Designing a minibinder for an actinomycete NUDIX protein

The target is a NUDIX domain-containing protein from Actinomycetes: MAAEVWVVDPGFGHVVLVRHHTRGWVPPGGTVEAGEVPRVAAKRELAEEAGVVAELLPVPAAVSVRSFRADYAPTLSLSYGAIVPLDTPLGGETGQPARWHDLDEVWDSMFPQDRDRIRAYVRWLAEQAV

The starting binder is: QEEEKLIELIIKVAKKRAKKGNDDDDDFFLFVDGDDGDDFSASSFTFTIPVPKLLKYIDDGDVDDDDLKLLKHYIQLIVFQ

The two are predicted to dock like this:
């Protein structure tokens, strides 16, 4: 089981991604440790990989089943949301930079549908803004 | 155990909706099938349930699908923690 965070700005134009050496630009995330609550794992990974400490939104963004290879068992991936100011400093790990990416521009990723998934979620968030 | 049940259920729902064709393309449900020949780096796939849309779809009272109701149950059990 893996957990990740879709961190967006209040203007809903950008998302925080990290540059994974084999996967390209992906949301901050990682393995949920044994006995760890998935939401806690997502917050931990966000802080470790992007240097962002934030509360996650109460409604999760998505739940996915992923396979990286045909001979691997499918894995569960939990995607949470967070909203932070666009000027929030990012602290990437050595060799894995963290950056704000424009949701209107394609980025290099092993998962090319991530942009569409995040854009659909952001559209829903914008509708909830009251 | 609950994780395995949720995985199986997501795959079942994804396959069922793919068979119904494209009458309803309002992306209640997003997925990527990774068996295409263009993805040379890996035979990866992703089947995605957008949680807010699922909850709204069920809560609007239009759902007569036991698999979707069960899907909501496991998402609440595992993901909302």
């Amino acid at each position: 089981m893996a957990a990740e965070v879709w961190v967006v700005d209040p203007g809903f134009g950008h998302v925080v991604l990290v540059r994974h050496h084999t996967r390209g630009w992906v949301p901050p995330g990682g393995t949920v440790e044994a006995g760890e609550v998935p939401r806690v794992a997502a917050k931990r990974e966000l802080a470790e990989e992007a240097g962002v400490v934030a509360e996650l939104l109460p409604v999760p963004a998505a739940v996915s089943v992923r396979s990286f290879r045909a001979d691997y068992a499918p894995t569960l991936s939990l995607s949470y949301g967070a909203i932070v100011p666009l000027d929030t400093p990012l602290g990437g790990e050595t060799g894995q930079p963290a950056r704000w990416h424009d949701l209107d521009e394609v980025w290099d990723s092993m998962f090319p549908q991530d942009r569409d998934r995040i854009r659909a979620y952001v559209r829903w968030l914008a509708e909830q803004a009251v | 155990q609950e994780e395995e049940k949720l995985i199986e259920l997501i795959i079942k729902v994804a396959k069922k909706r793919a068979k119904k064709g494209n009458d309803d393309d309002d992306d209640f449900f997003l997925f990527v099938d990774g068996d295409d020949g263009d993805d040379f780096s890996a035979s990866s796939f992703t089947f995605t349930i957008p949680v807010p849309k699922l909850l709204k779809y069920i809560d609007d009272g239009d759902v007569d699908d036991d698999d979707l109701k069960l899907l909501k149950h496991y998402i609440q059990l595992i993901v909302f923690q």

All structures and binding effects here are computer predictions, and none has been measured.

What happens when the starting binder takes S44G and P52M? Predicted affinity stays about level, so the starting design remains the template. In a loop, G44 trades packing against the target's F68 for a backbone hydrogen bond to it. In helix 2, P52 touches the target's A61, Y121 and W124, whereas methionine keeps only W124. Gains and losses may cancel.

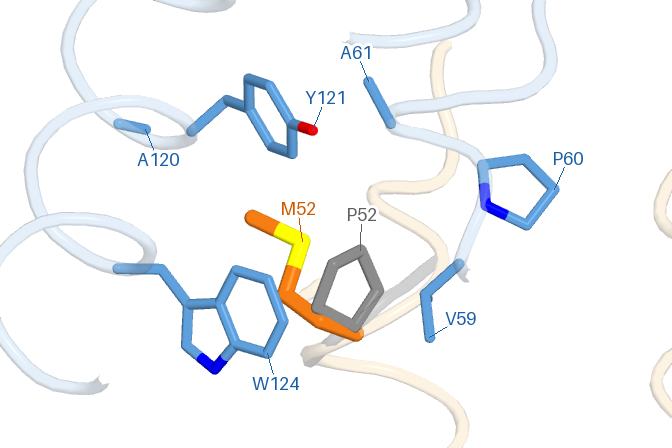
P52M beside the target's A61, Y121 and W124, with the old side chain gray, the new one orange and target residues blue. In every panel, a dashed line is a polar contact in that particular model; the description keeps to bonds found in a majority of the models.

How does the binder fare with V32P, P52I and I75Y? Predicted affinity falls sharply, and the variant is dropped. No reliable bound structure emerges to inspect. In the template, V32 only grazes the target's Q113, while I75 in helix 3 rests on its V63. Tyrosine may be too bulky there, but any of these swaps could be responsible.

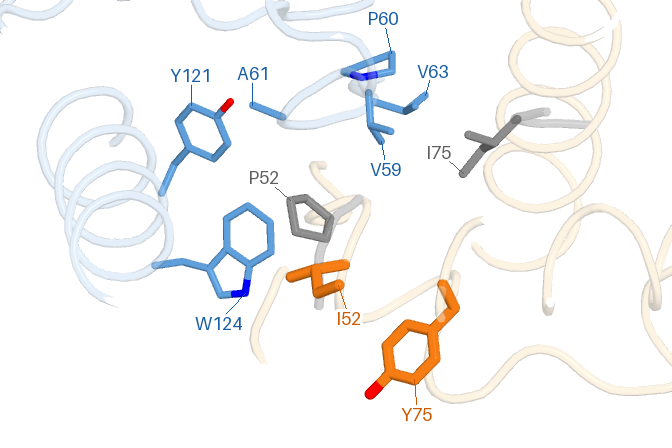
P52I and I75Y with the target's A61, V63, Y121 and W124.

What do T48V and V79A do together? The modelled interaction gets stronger, and this variant becomes the template. In the binder's strand, T48 hydrogen-bonds to the target's S64 and R117. Valine, similar in shape but lacking the hydroxyl, lies against both instead. In helix 3, the smaller A79 gives up packing with the target's V63 and Y80, but keeps P60, L78 and a backbone hydrogen bond to Y80. The binder's D33 also gains a salt bridge to R117, though that appears in the first variant without a net benefit. The helix may sit more comfortably with alanine, but neither swap is tested alone.

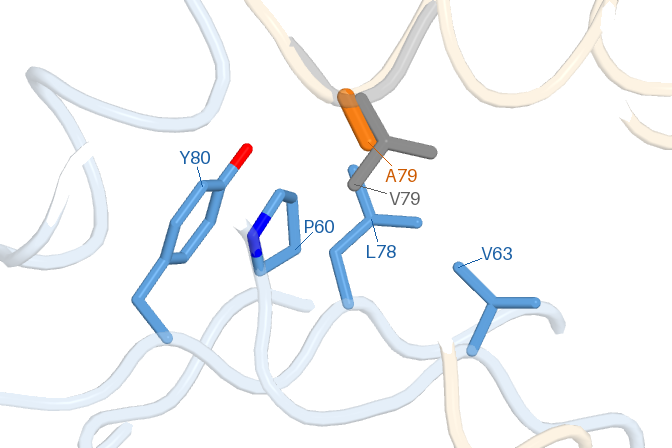
V79A among the target's P60, V63, L78 and Y80.

Do I10V, V32I and I49V make a difference? Predicted affinity hardly moves, and the template stays. In helix 1, V10 still reaches the target's V65. In the strand, V49 loses side-chain contact with the target's V63 but keeps the backbone hydrogen bond, which may be what matters more. Loop residue I32 makes no lasting contact.

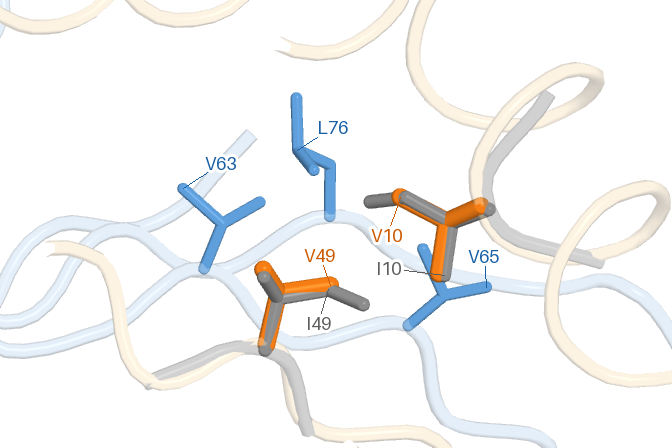
I49V and I10V near the target's V63, V65 and L76.

What about K53L, I75E and F80L? These swaps are expected to hurt badly, so none is kept. The model finds no dependable binding arrangement. In the template, K53 only brushes the target, but I75 covers its V63 and F80 lies against its V59 and P60. A charge at 75 and a smaller side chain at 80 could both spoil this hydrophobic packing.

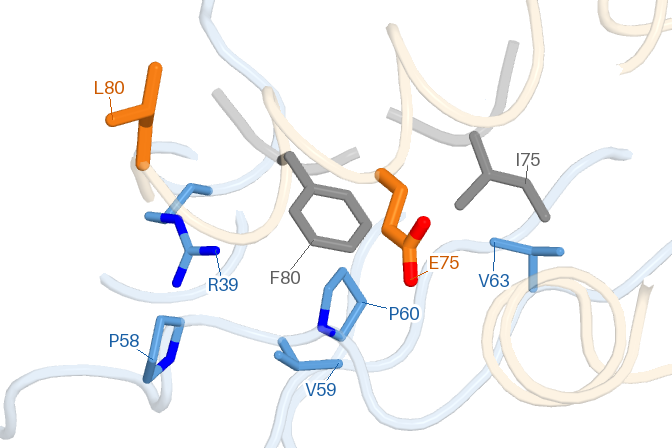
F80L and I75E, laid onto the template's pose, with the target's V59, P60 and V63.

Where do I11F, F31H and F80P lead? The modelled interaction gets much weaker, and the variant is discarded. Again the binder cannot be placed with confidence. The template's I11, F31 and F80 touch the target's V65, R117 and V59–P60, respectively. Proline removes the ring at 80 and may distort the end of helix 3, though its effect cannot be separated from the others.

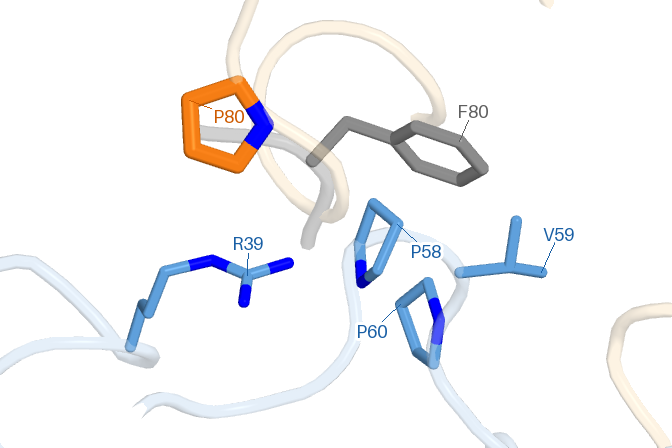
F80P near the target's P58, V59 and P60.

How does the template respond to E3P, F31D and F47I? Predicted affinity rises, and all three are carried into a new template. Loop residue D31 stays against the target's R117, as phenylalanine did, and adds a salt bridge, so this arginine now pairs with the binder's D31 and D33. In the first turn of helix 1, where proline is often tolerated, P3 still touches the target's M1 but loses the hydrogen bond to it and the contact with L76. I47, a residue well suited to strands, preserves the backbone bond to the target's V65, and the binder's T46 gains a hydrogen bond to R66. The added charge pair is a plausible, unproven source of the gain.

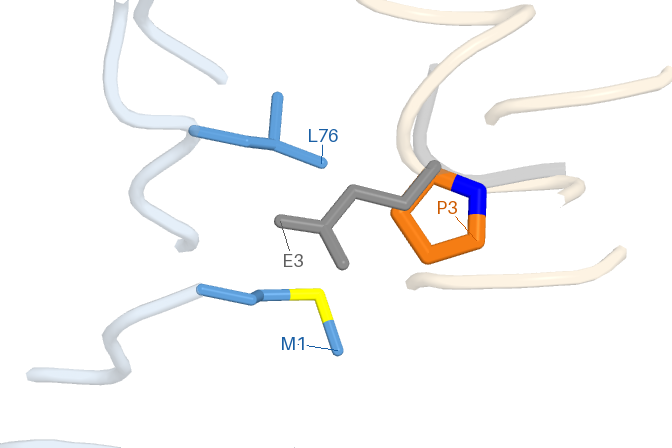
E3P beside the target's M1 and L76.

What follows from E2D and D62I? Predicted affinity is far lower, and both are left behind. Neither binder position holds a steady contact with the target, before or after. Helix 1 does shift its contacts: P3 leaves the target's M1, I7 leaves V65, and L6 moves from L76 to V65 and P74. The contacts do not explain why these swaps cost so much.

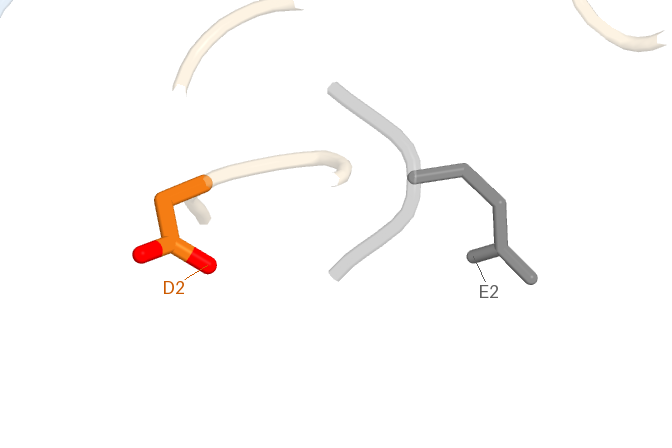
E2D, with the old binder laid onto the new pose and no target residue near enough to draw.

Is anything altered by I7L, D33E and S44D? The modelled interaction is about as strong as before, so the template stands. L7 keeps isoleucine's contacts with the target's V65, P74 and L76, and adds T75. E33 preserves the salt bridge to the target's R117, and D44 still meets its F68. Each new residue seems to do its predecessor's job.

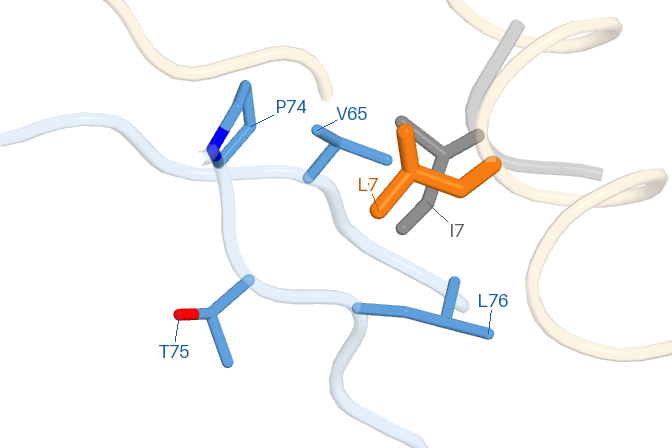
I7L against the target's V65, P74, T75 and L76.

What is the effect of L6I, I10Y and I47V? The set is expected to hurt and is not adopted. I6 and V47 keep their predecessors' contacts. Where I10 touches only the target's V65, tyrosine spreads across V63, S64 and V65 and hydrogen-bonds to the V63 backbone. Meanwhile the binder's P3 loses M1, and its T46 loses the bond to R66. The larger ring may gain its contacts by nudging the binder out of place.

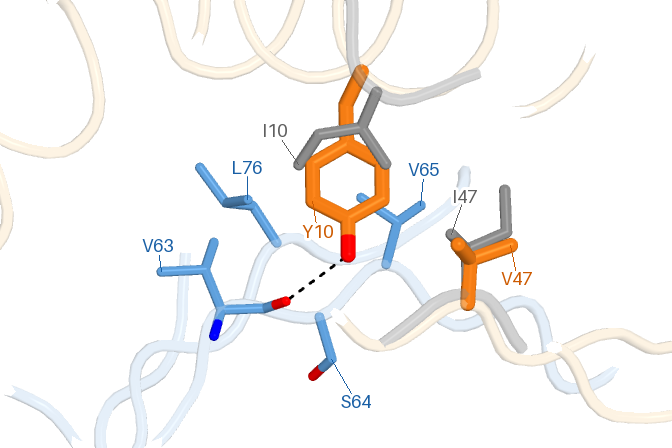
I10Y and I47V with the target's V63, S64, V65 and L76.

How do L6F and A79L turn out? Predicted affinity falls steeply, and the template is unchanged. Both side chains grow and touch more of the target: F6 adds V63 to L76, and L79 adds P60 to L78. Yet the binder's P3, D31 and D33 lose packing with M1, R117 and Q113, respectively. Extra bulk may disturb the wider fit, consistent with the earlier gain when position 79 shrinks.

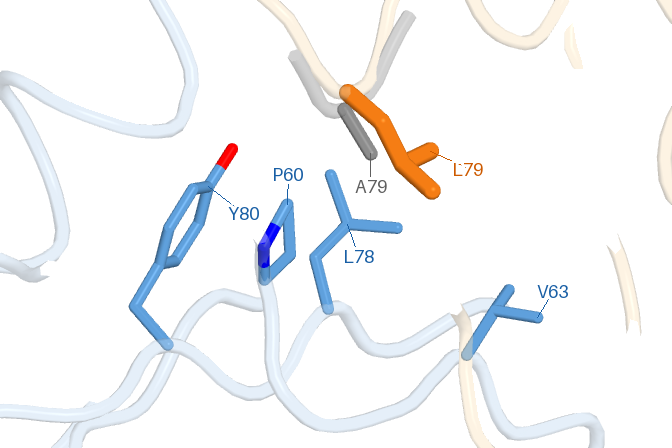
A79L among the target's P60, V63, L78 and Y80.

What comes of I10L, I75L and Q81E? The modelled interaction gets weaker, so these are set aside. L10 adds the target's V63 to its V65 contact, L75 still rests on V63, and the terminal E81 stays peripheral. However, the binder's I11 loses V65 and its T46 loses the bond to R66. Leucine's different branching may fit this surface less well, though no single swap can be blamed.

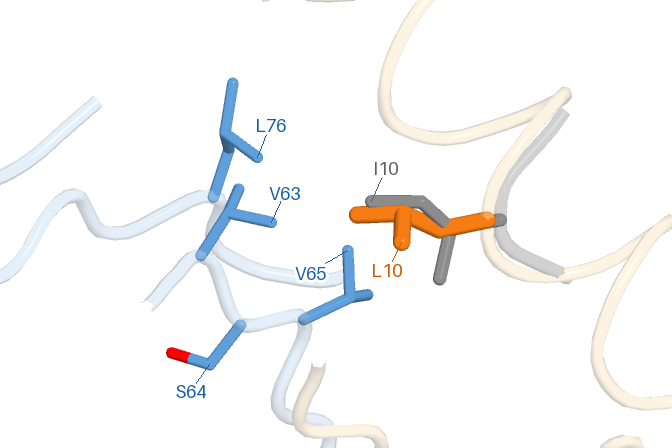
I10L beside the target's V63, S64 and V65.

What if I7L is paired with F28P? Predicted affinity is essentially unchanged, and neither swap is retained. L7 again adds the target's T75, while binder loop position 28 has no stable contact either way. The binder's T46 loses its bond to R66 here too, so that loss alone probably does not explain the weaker variants.

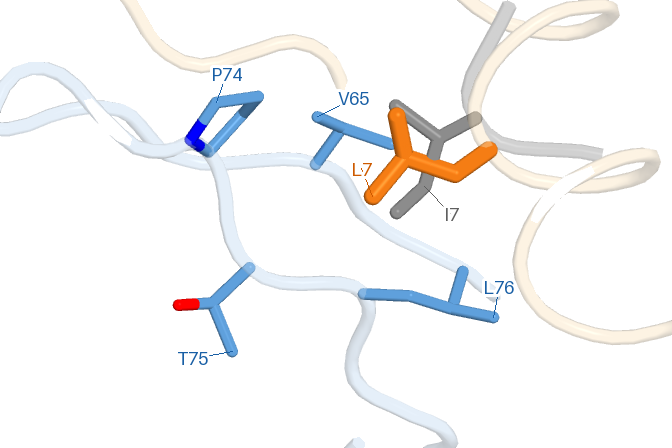
I7L with the target's V65, P74, T75 and L76.

What do D31W and P52V bring? Predicted affinity is lower, and the variant goes no further. Tryptophan lies against the target's R117 but cannot form aspartate's salt bridge. V52 keeps the target's W124 while losing V59 and Y121. Since methionine at 52 also keeps only W124 in a variant with no net cost, the missing charge is the likelier cause, though valine may also suit the helix poorly.

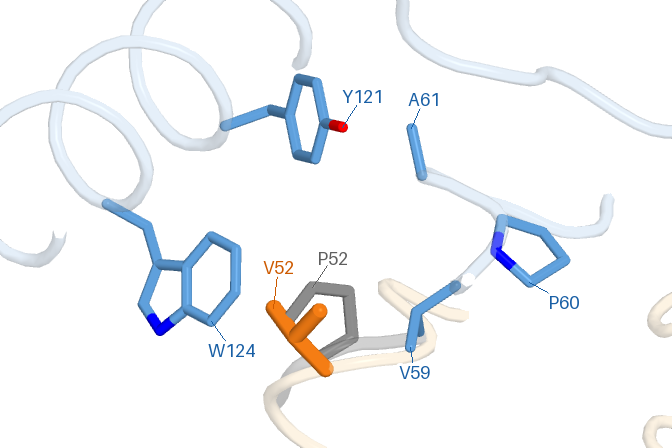
P52V near the target's V59, Y121 and W124.

How does the design fare with T46L, V48P and I78Y? The modelled interaction weakens greatly, and the template is kept. L46 reaches the target's Q113 and R117 but cannot hydrogen-bond to R66. P48 loses the target's S64, and proline's constrained backbone fits poorly in the middle of a strand. Y78 remains marginal, like isoleucine. The binder's D31 also loses its salt bridge to R117, so a distorted strand may be unsettling the nearby loop.

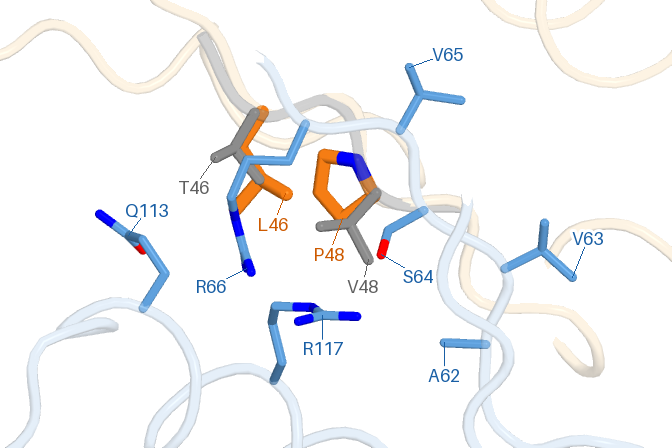
T46L and V48P with the target's S64, R66, Q113 and R117.

Do D33E and D66P shift the prediction? They are expected to have little effect, and the template carries on. E33 again touches the target's Q113 and pairs with R117, suggesting that either acidic side chain will serve. The binder's position 66, in helix 3, has no persistent target contact with either residue.

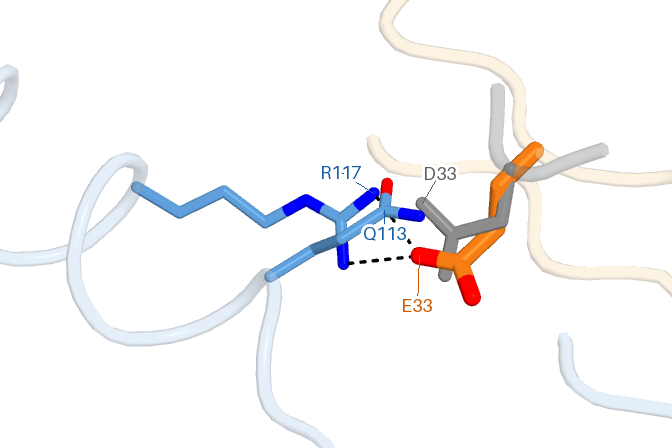
D33E beside the target's Q113 and R117.

What happens when L6F is combined with T46L? Predicted affinity falls, and the pair is not taken up. F6 again adds the target's V63, while L46 touches R66 without threonine's hydrogen bond. The binder's P3, D31 and V48 lose packing with M1, R117 and S64, respectively. The first two losses also occur in the other L6F variant, hinting that the ring displaces the binder.

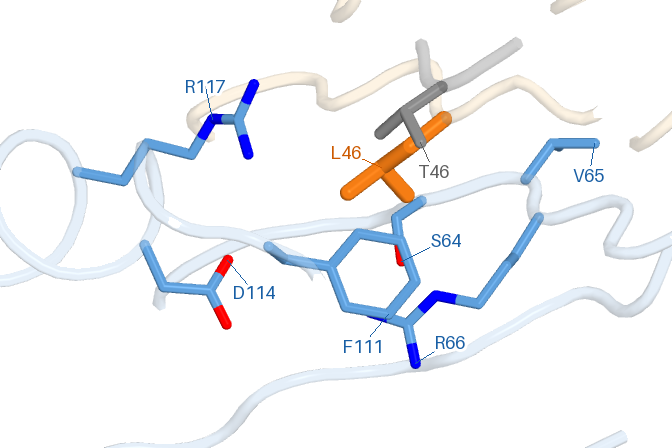
T46L near the target's S64, V65, R66 and R117.

What do F45Y and I49V do to the interface? The modelled interaction holds roughly steady, and the template remains. Y45 keeps phenylalanine's packing and backbone bond with the target's S67, and V49 keeps the backbone bond to its V63. These conservative swaps appear to leave the strand pairing intact.

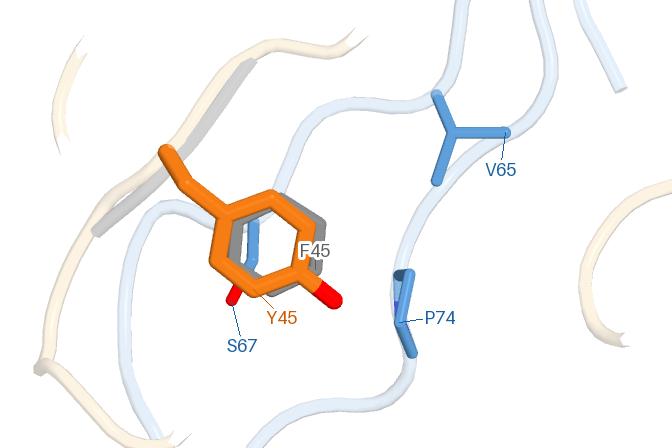
F45Y beside the target's V65, S67 and P74.

The best design overall carries T48V, V79A, E3P, F31D and F47I, and has a confidently modelled interface and higher predicted affinity than the start: QEPEKLIELIIKVAKKRAKKGNDDDDDFFLDVDGDDGDDFSASSFTIVIPVPKLLKYIDDGDVDDDDLKLLKHYIQLIAFQ

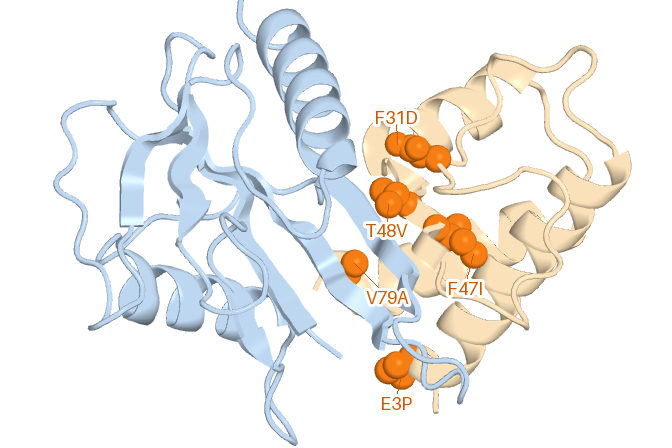
The final complex, with the target pale blue, the binder pale orange and the swapped side chains as orange spheres.

For this target, the predictions favor a binder strand whose residues 45, 47 and 49 pair through the backbone with the target's S67, V65 and V63, continued by V51 against A61. An aromatic residue suits 45, threonine suits 46, and branched hydrophobic residues suit 47 to 49. Beside the strand, they favor acidic residues at binder positions 31 and 33, facing the target's R117.

The helices supply hydrophobic cover of moderate size. Binder residues L6, I7, I10 and I11 meet the target's V65, P74 and L76, while P52 meets Y121 and W124. I75, a small A79 and an aromatic F80 cover the target's V63, L78 and V59–P60.

The predictions disfavor variants with extra bulk at binder positions 6, 10 or 79, proline within the strand, a lost charge at 31, or replacements for T46, I75 or F80. Because swaps always come in groups, these preferences are inferences, and additional contacts alone are a poor guide to predicted affinity.